Mutations at the interface between a helical minibinder and a syndetin C-terminal domain

The surface covered by the binder was a largely helical, nonpolar stretch of a syndetin C-terminal domain-containing protein from flowering plants (Mesangiospermae). Leucines dominated it, glycines left room for side chains to approach the backbone, and an aspartate lay toward one end. All structures and changes in binding described here were computed from modelled interfaces, and none was measured.

Target sequence: MWMQHACQIQDLLLEYGLEIVAETLIEGLSHVRRCTDEGRALMSLDLQVLINGLQHFVSINVKPKLQTVETFVKAYYLPETEYVHWARSHPEYSKTQVIGLVNLVAMTKSWKRKIRLEVLEKIEASVI

Starting sequence of the 64-residue binder: MKKSKAISRFESVVDQIADTFLHLLFRRSDEDDEDDEEREREAEETFEQAIEDFLEAAEELLDD

Predicted starting complex, target first:
């Protein structure tokens, strides 16, 4: 009984720690200015390796705690028409984090300036 | 509310783990960066150590 309570408290601390890790990763990734399609795919694979590696050391389920990071990494591949809806569907990301992602994608995939500004303007307007 | 020394240390270790992951992920963003097997091995060892430190910090908090 007491062993079970200690394990449950440890699990809550590890979940809290993983939530901090997830937010820190998203914040850092939102500042990436250059990436290729291949580089981003490798980031997605690296993240799976990190999740699986962590899973060996902890009893909690790691993947759900880092899912927000995986979703942020994979959003790089969205078509330019989907970013406004995606941003509105994912309130877990700050406005600045989404703007950073869009700037990376627009630069990397050479979006027309009009489209980039239009998407950024709609994203800035969608949160009070 | 006064934050304990153990909680502050746990948060510092968590920040180090996140920074380690971020450095591993960022190596994919630089088109001109040459991957080095030794550098990659060192990063993996740093990650493993960070995991051990994370678990030790969590156990230390439980002792409080």
């Amino acid at each position: 009984m007491w062993m079970q309570h200690a394990c449950q408290i440890q699990d809550l601390l590890l979940e809290y720690g993983l939530e901090i890790v997830a937010e820190t990763l998203i914040e850092g990734l939102s500042h990436v200015r250059r990436c290729t399609d291949e580089g981003r795919a490798l980031m997605s694979l690296d993240l799976q390796v990190l999740i699986n590696g962590l899973q060996h050391f902890v009893s909690i389920n790691v993947k759900p705690k880092l899912q927000t990071v995986e979703t942020f990494v994979k959003a790089y591949y969205l078509p330019e028409t989907e970013y406004v809806h995606w941003a509105r569907s994912h309130p877990e990301y700050s406005k600045t984090q989404v703007i950073g992602l869009v700037n990376l994608v627009a630069m990397t995939k050479s979006w027309k300036r009009k489209i980039r500004l239009e998407v950024l303007e709609k994203i800035e307007a969608s949160v009070i | 509310m006064k934050k304990s020394k153990a909680i502050s240390r746990f948060e510092s270790v968590v920040d180090q783990i996140a920074d380690t992951f971020l450095h591993l992920l960022f190596r994919r963003s630089d088109e001109d960066d040459e991957d080095d097997e030794e550098r990659e091995r060192e990063a993996e060892e740093t990650f493993e150590q960070a995991i051990e430190d994370f678990l030790e910090a969590a156990e230390e908090l439980l002792d409080d």

The binder's first helix laid Phe10, Val14, Ala18, Phe21, Leu22, Leu25 and Phe26 along this surface, and its Arg28 formed a salt bridge with target Asp46. The second helix added nonpolar contacts from Phe47 to Leu62. Each design was made from, and compared with, the best sequence so far, termed the parent sequence.

The first design, Leu25→Phe, was predicted to be deleterious. Binder Leu25 had rested against target Leu29, Met43 and Asp46. The variant could not be placed reliably on the target, so how the ring would meet these residues remained unknown.

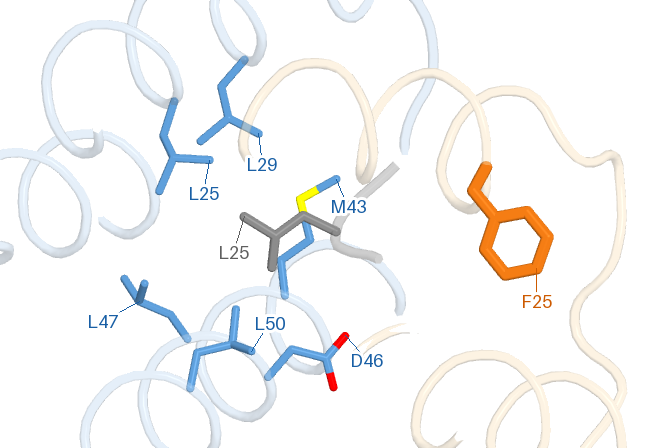
Leu25→Phe overlaid on the parent pose, with the old side chain in gray, the new one in orange and target residues, including Leu29, Met43 and Asp46, in blue. Here and below, any dashes link polar atoms that lie close in one sampled model; the discussion ignores those that don't recur across predictions.

Leu25→Phe + Glu52→Lys was also predicted to be deleterious. The added mutation reversed a charge on the second helix, at a position without steady target contact, and the binding mode was again uncertain.

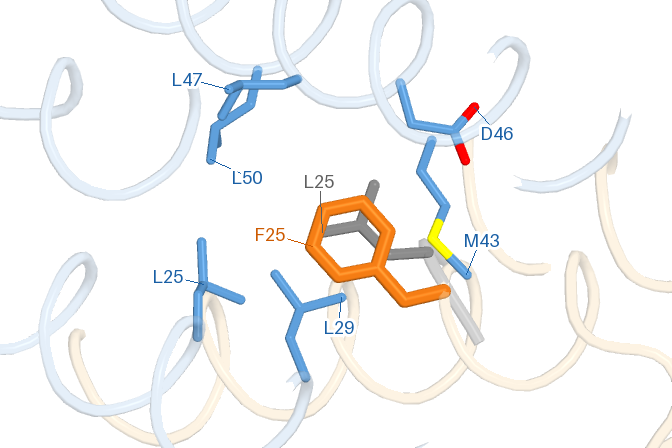
Leu25→Phe beside target Leu29, Met43 and Asp46.

For Glu11→Ile + Ala18→Thr, the predicted effect was deleterious. Glu11 had hydrogen-bonded to target Tyr16, and Ala18 had fitted against target Val21 and Thr24. Isoleucine cannot make that bond, and branched threonine may have crowded the alanine's site, but no dependable structure supported either explanation.

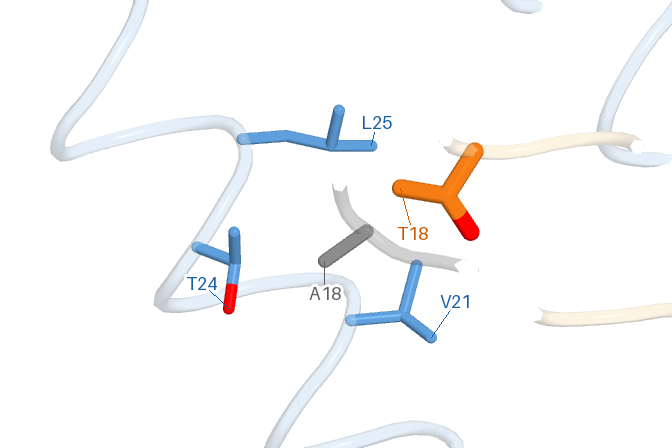
Ala18→Thr with target Val21, Thr24 and Leu25.

Arg28→Lys + Leu55→Phe gave a deleterious prediction. Besides its salt bridge, Arg28 had lain along target Gly39, Leu42 and Met43, while Leu55 met target Phe57. Lysine keeps the charge but lacks arginine's broad hydrogen-bonding group, and phenylalanine needs more room than leucine. With the complex unresolved, either could have been responsible.

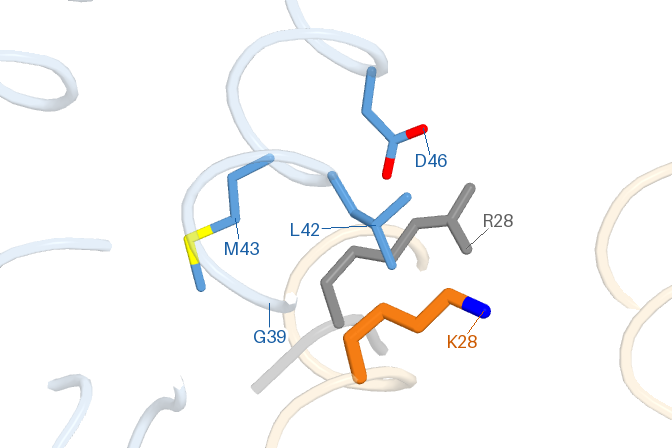
Arg28→Lys with target Gly39, Leu42, Met43 and Asp46.

The combination Arg28→Ala + Leu55→Phe + Leu62→Met was predicted to be deleterious. Alanine could not form the salt bridge, and flexible methionine replaced a leucine that had touched target Ile9, Gln10 and Leu13. The lost charge pair was a plausible cause, although the pose was doubtful and Leu55→Phe was again present.

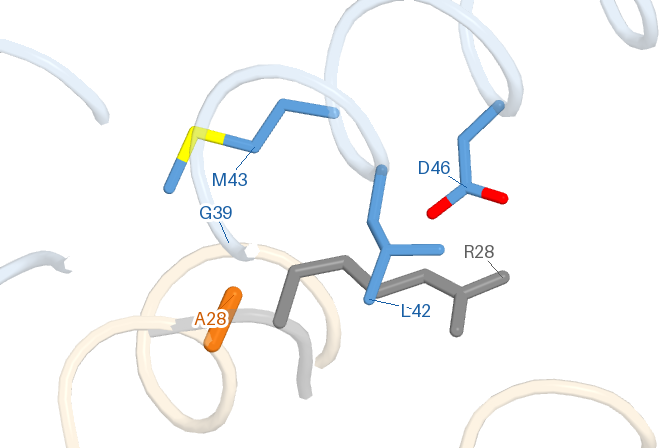
Arg28→Ala near target Leu42, Met43 and Asp46.

Phe10→Ile + Phe21→Tyr + Leu61→Ala was computed to be deleterious. Phe10 had covered target Leu13 and Gly17, Phe21 had met target Leu25 and Leu50, and Leu61 had touched target Leu13. Shrinking two nonpolar side chains or bringing a hydroxyl among leucines could each be costly, but the new contacts could not be established.

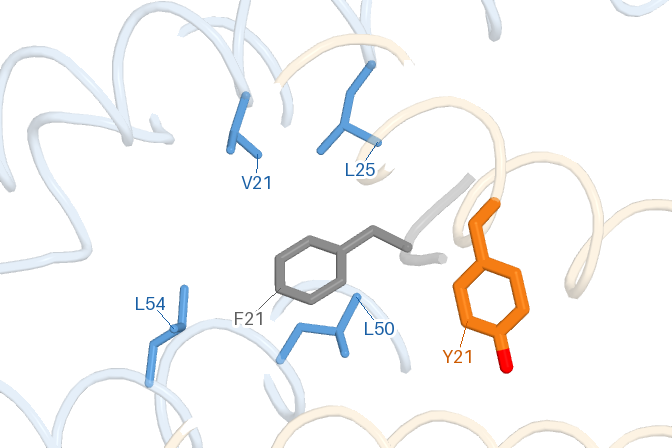
Phe21→Tyr overlaid on the parent pose, among target Val21, Leu25, Leu50 and Leu54.

With Arg9→Leu + Phe21→Leu + Leu62→Val, the prediction was deleterious. Arg9 had no lasting partner on the target, whereas the other mutations shortened a contacting side chain on each helix. No reliable arrangement emerged, and the loss could not be assigned to any one mutation.

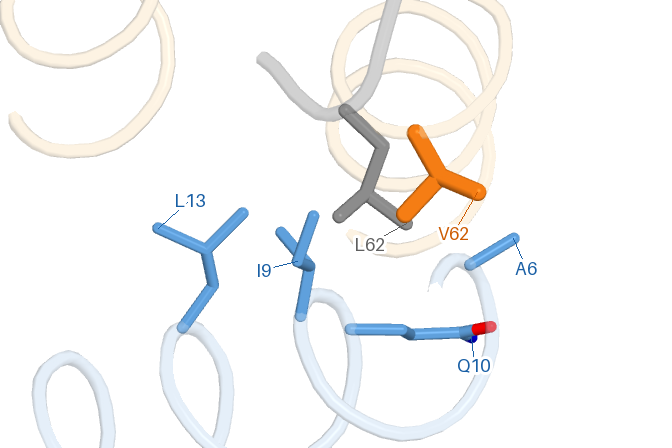
Leu62→Val beside target Ala6, Ile9, Gln10 and Leu13.

The single mutation Glu44→Phe was predicted to be deleterious. Glu44, on the second helix, had not engaged the target consistently, and the variant's placement was uncertain, so the contacts did not explain the result.

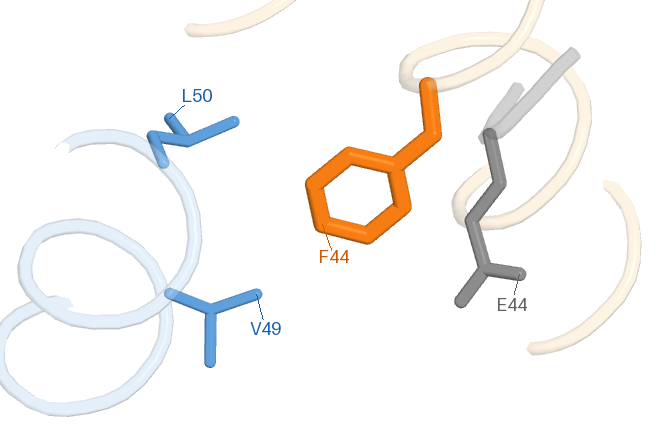
Glu44→Phe overlaid on the parent pose, near target Val49 and Leu50.

Ala18→Gly came out as deleterious in the prediction. It removed the methyl group that had met target Val21 and Thr24, and glycine also tends to destabilize helices. Both effects may have contributed, though there was no trustworthy structure in which to check.

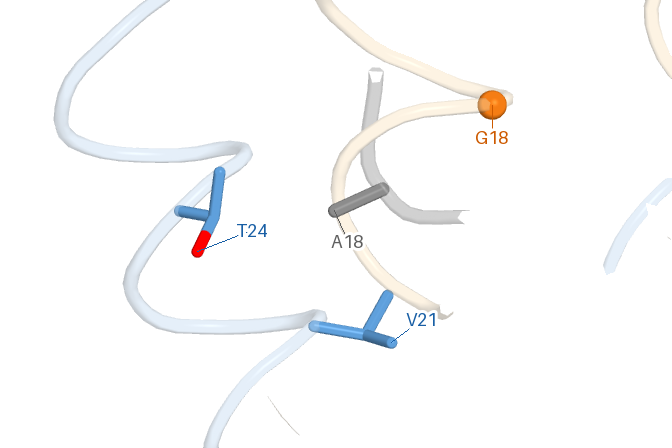
Ala18→Gly overlaid on the parent pose, opposite target Val21 and Thr24.

Phe21→Leu + Phe26→Tyr + Ser29→Ala was predicted to be beneficial. Tyr26 kept the ring's contacts with target Gly28 and Val32, gave up target Leu29, and hydrogen-bonded to the Gly28 backbone. Ala29 settled against target Cys35, which serine had only grazed. Meanwhile, Leu21 scarcely reached the leucines that phenylalanine had contacted, and Arg28 lost touch with target Gly39. The new hydrogen bond and the alanine's closer fit may have outweighed these losses, although neither was tested alone. This design became the parent sequence.

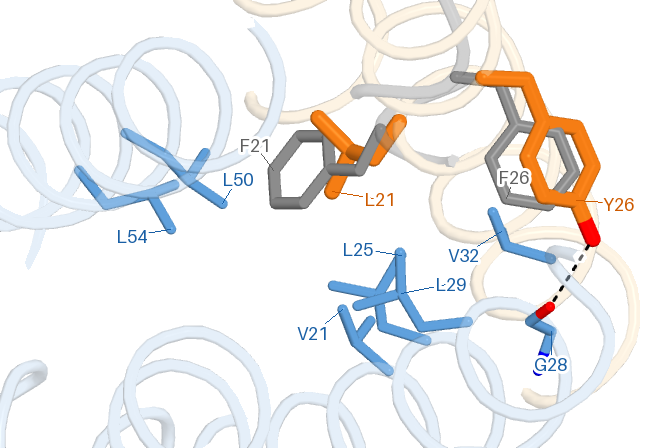
Phe26→Tyr and Phe21→Leu with target Leu25, Gly28, Val32 and Leu50.

Phe10→Leu + Tyr26→Gln was predicted to be strongly deleterious. It removed one ring from target Leu13, Tyr16 and Gly17, and another from target Gly28 and Val32. Flat rings can lie closely over glycines, and losing that fit may explain why no convincing complex was obtained.

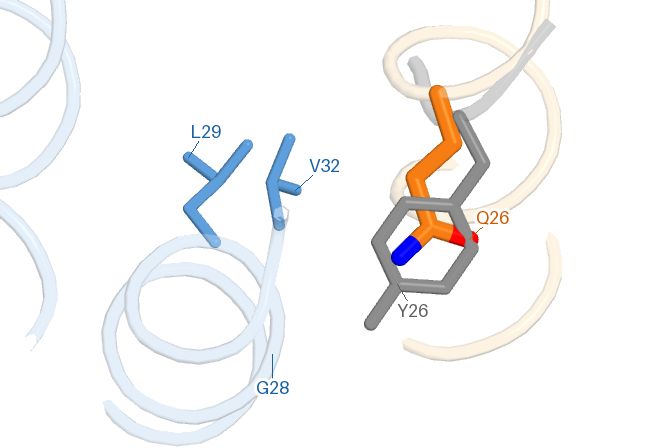
Tyr26→Gln beside target Gly28, Leu29 and Val32.

For Phe10→Leu + Val14→Thr, the predicted effect was likewise strongly deleterious. Val14 had sat against target Gly17 and Ile20, a nonpolar setting probably ill suited to threonine's hydroxyl. The pose was undetermined, and although both large losses shared Phe10→Leu, neither design isolated it.

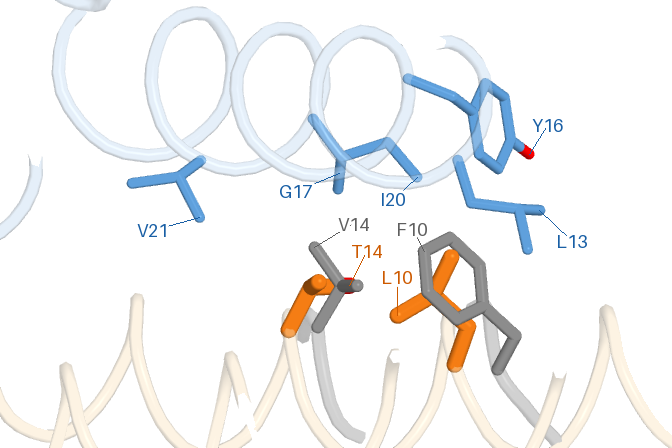
Val14→Thr and Phe10→Leu with target Leu13, Tyr16, Gly17 and Ile20.

Arg28→Gln + Ile51→Val + Leu62→Ile was computed to be deleterious. Gln28 exchanged the salt bridge to target Asp46 for a hydrogen bond, Val51 still met target Leu54 and Phe57, and Ile62 reached target Ala6 and Ile9 as well as Gln10. Nearby, binder Glu31 lost contact with target Thr36. Since packing largely survived, the missing charge was a reasonable, unproven explanation.

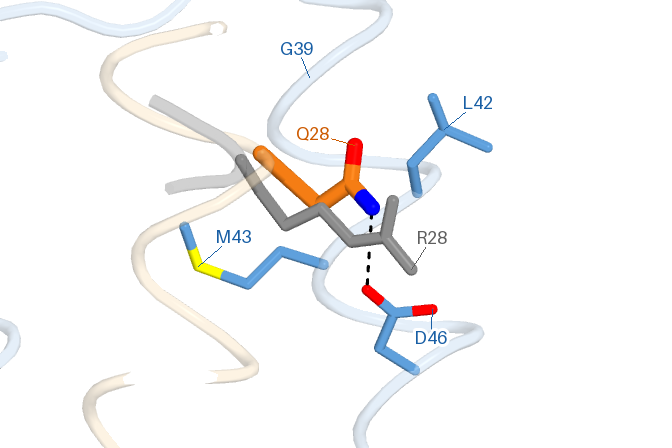
Arg28→Gln with target Gly39, Leu42, Met43 and Asp46.

Asp15→Ile + Leu62→Val gave a beneficial prediction. On the first helix, Asp15 had only brushed target Ile20 and Thr24, whereas isoleucine made a nonpolar contact with Ile20. Val62 added target Ala6 and Ile9 to the existing contact with Gln10. Binder Leu22 and Phe54 also gained target Leu29 and Leu54, respectively. Broader hydrophobic contact probably helped, and both mutations passed into the parent sequence.

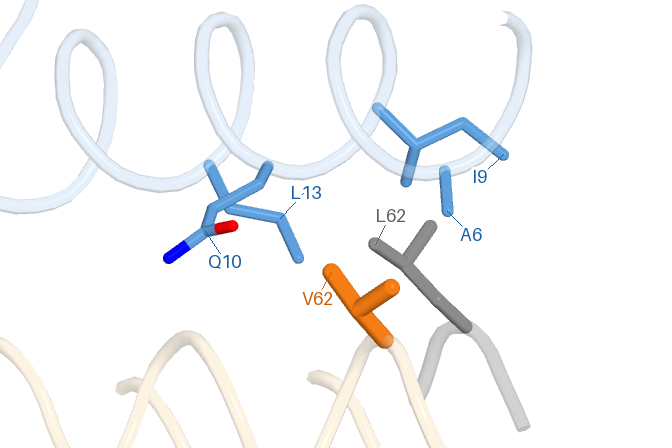
Leu62→Val with target Ala6, Ile9, Gln10 and Leu13.

Leu25→Phe, made in this parent sequence, was predicted to be beneficial. The ring retained target Leu29, Met43 and Asp46 and also reached the target's own Leu25. Binder Phe10, Ile17 and Leu21 gained target Leu14, Val21 and Leu25, respectively, while Glu11 lost target Tyr16 and Ile20. The same mutation had been unfavorable in the starting sequence, so its effect depended on the intervening changes; perhaps the smaller Leu21, one helical turn away, made room. It was carried forward.

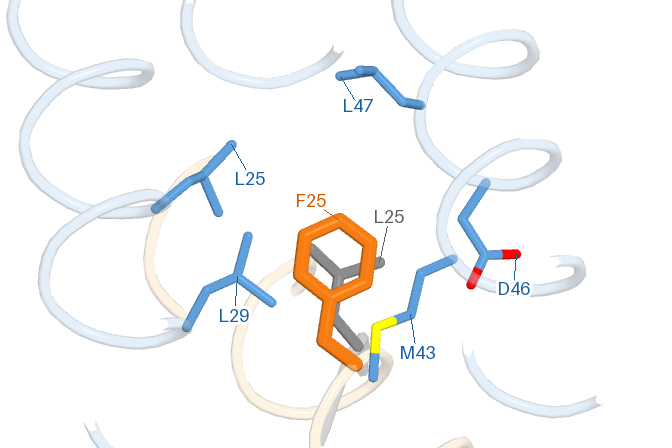
Leu25→Phe among target Leu25, Leu29, Met43 and Asp46.

Val14→Ala + Glu52→Lys was predicted to be strongly deleterious. Ala14 still touched target Gly17 and Ile20, and position 52 still lacked a steady partner. Binder Glu11 regained its contacts, but Phe10 lost target Leu14, and Phe47 and Ile51 both lost target Val49. The smaller alanine may have shifted how the helices sat, though the charge reversal could not be excluded.

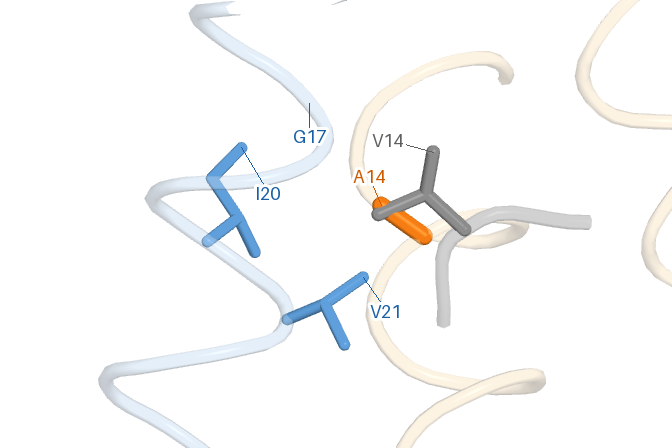
Val14→Ala opposite target Gly17, Ile20 and Val21.

The best design overall therefore carried Asp15→Ile + Phe21→Leu + Leu25→Phe + Phe26→Tyr + Ser29→Ala + Leu62→Val. Together these were predicted to be strongly beneficial relative to the start, and the interface was modelled with confidence.

Final sequence: MKKSKAISRFESVVIQIADTLLHLFYRRADEDDEDDEEREREAEETFEQAIEDFLEAAEELVDD

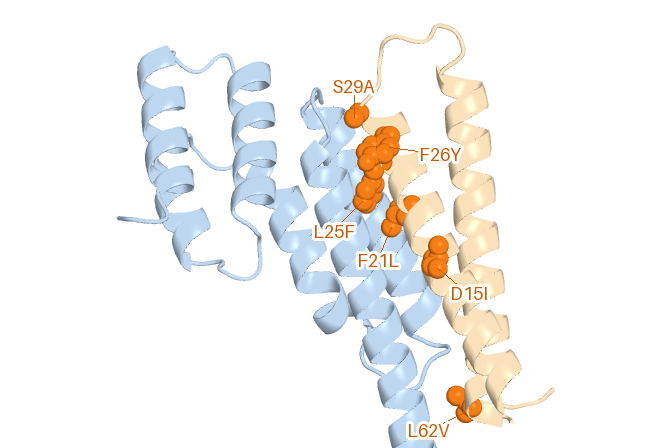
The final complex, with the target in pale blue, the binder in pale orange and the mutated side chains as orange spheres.

Overall, the predictions favored a continuous nonpolar face on the binder's first helix: aromatic Phe10 and branched Val14 over target Gly17, small Ala18 against target Val21 and Thr24, and Phe25, accompanied by Leu21, against target Leu29 and Met43. Toward the helix end they favored Tyr26 bonded to the backbone of target Gly28, positive Arg28 paired with target Asp46, and compact Ala29. In the following loop, Glu31 and Asp32 made polar contacts with target Thr36 and Arg34, while Phe47, Ile51, Phe54, Leu55 and Leu61 formed a second hydrophobic strip. Ile15 and Val62 were favored as a pair, although neither was among the main final contacts. The predictions disfavored glycine at position 18, Phe25 in the starting background, and designs that shrank positions 10 or 14, removed the ring at 26 or replaced Arg28, though most of these changes were tested only in combination.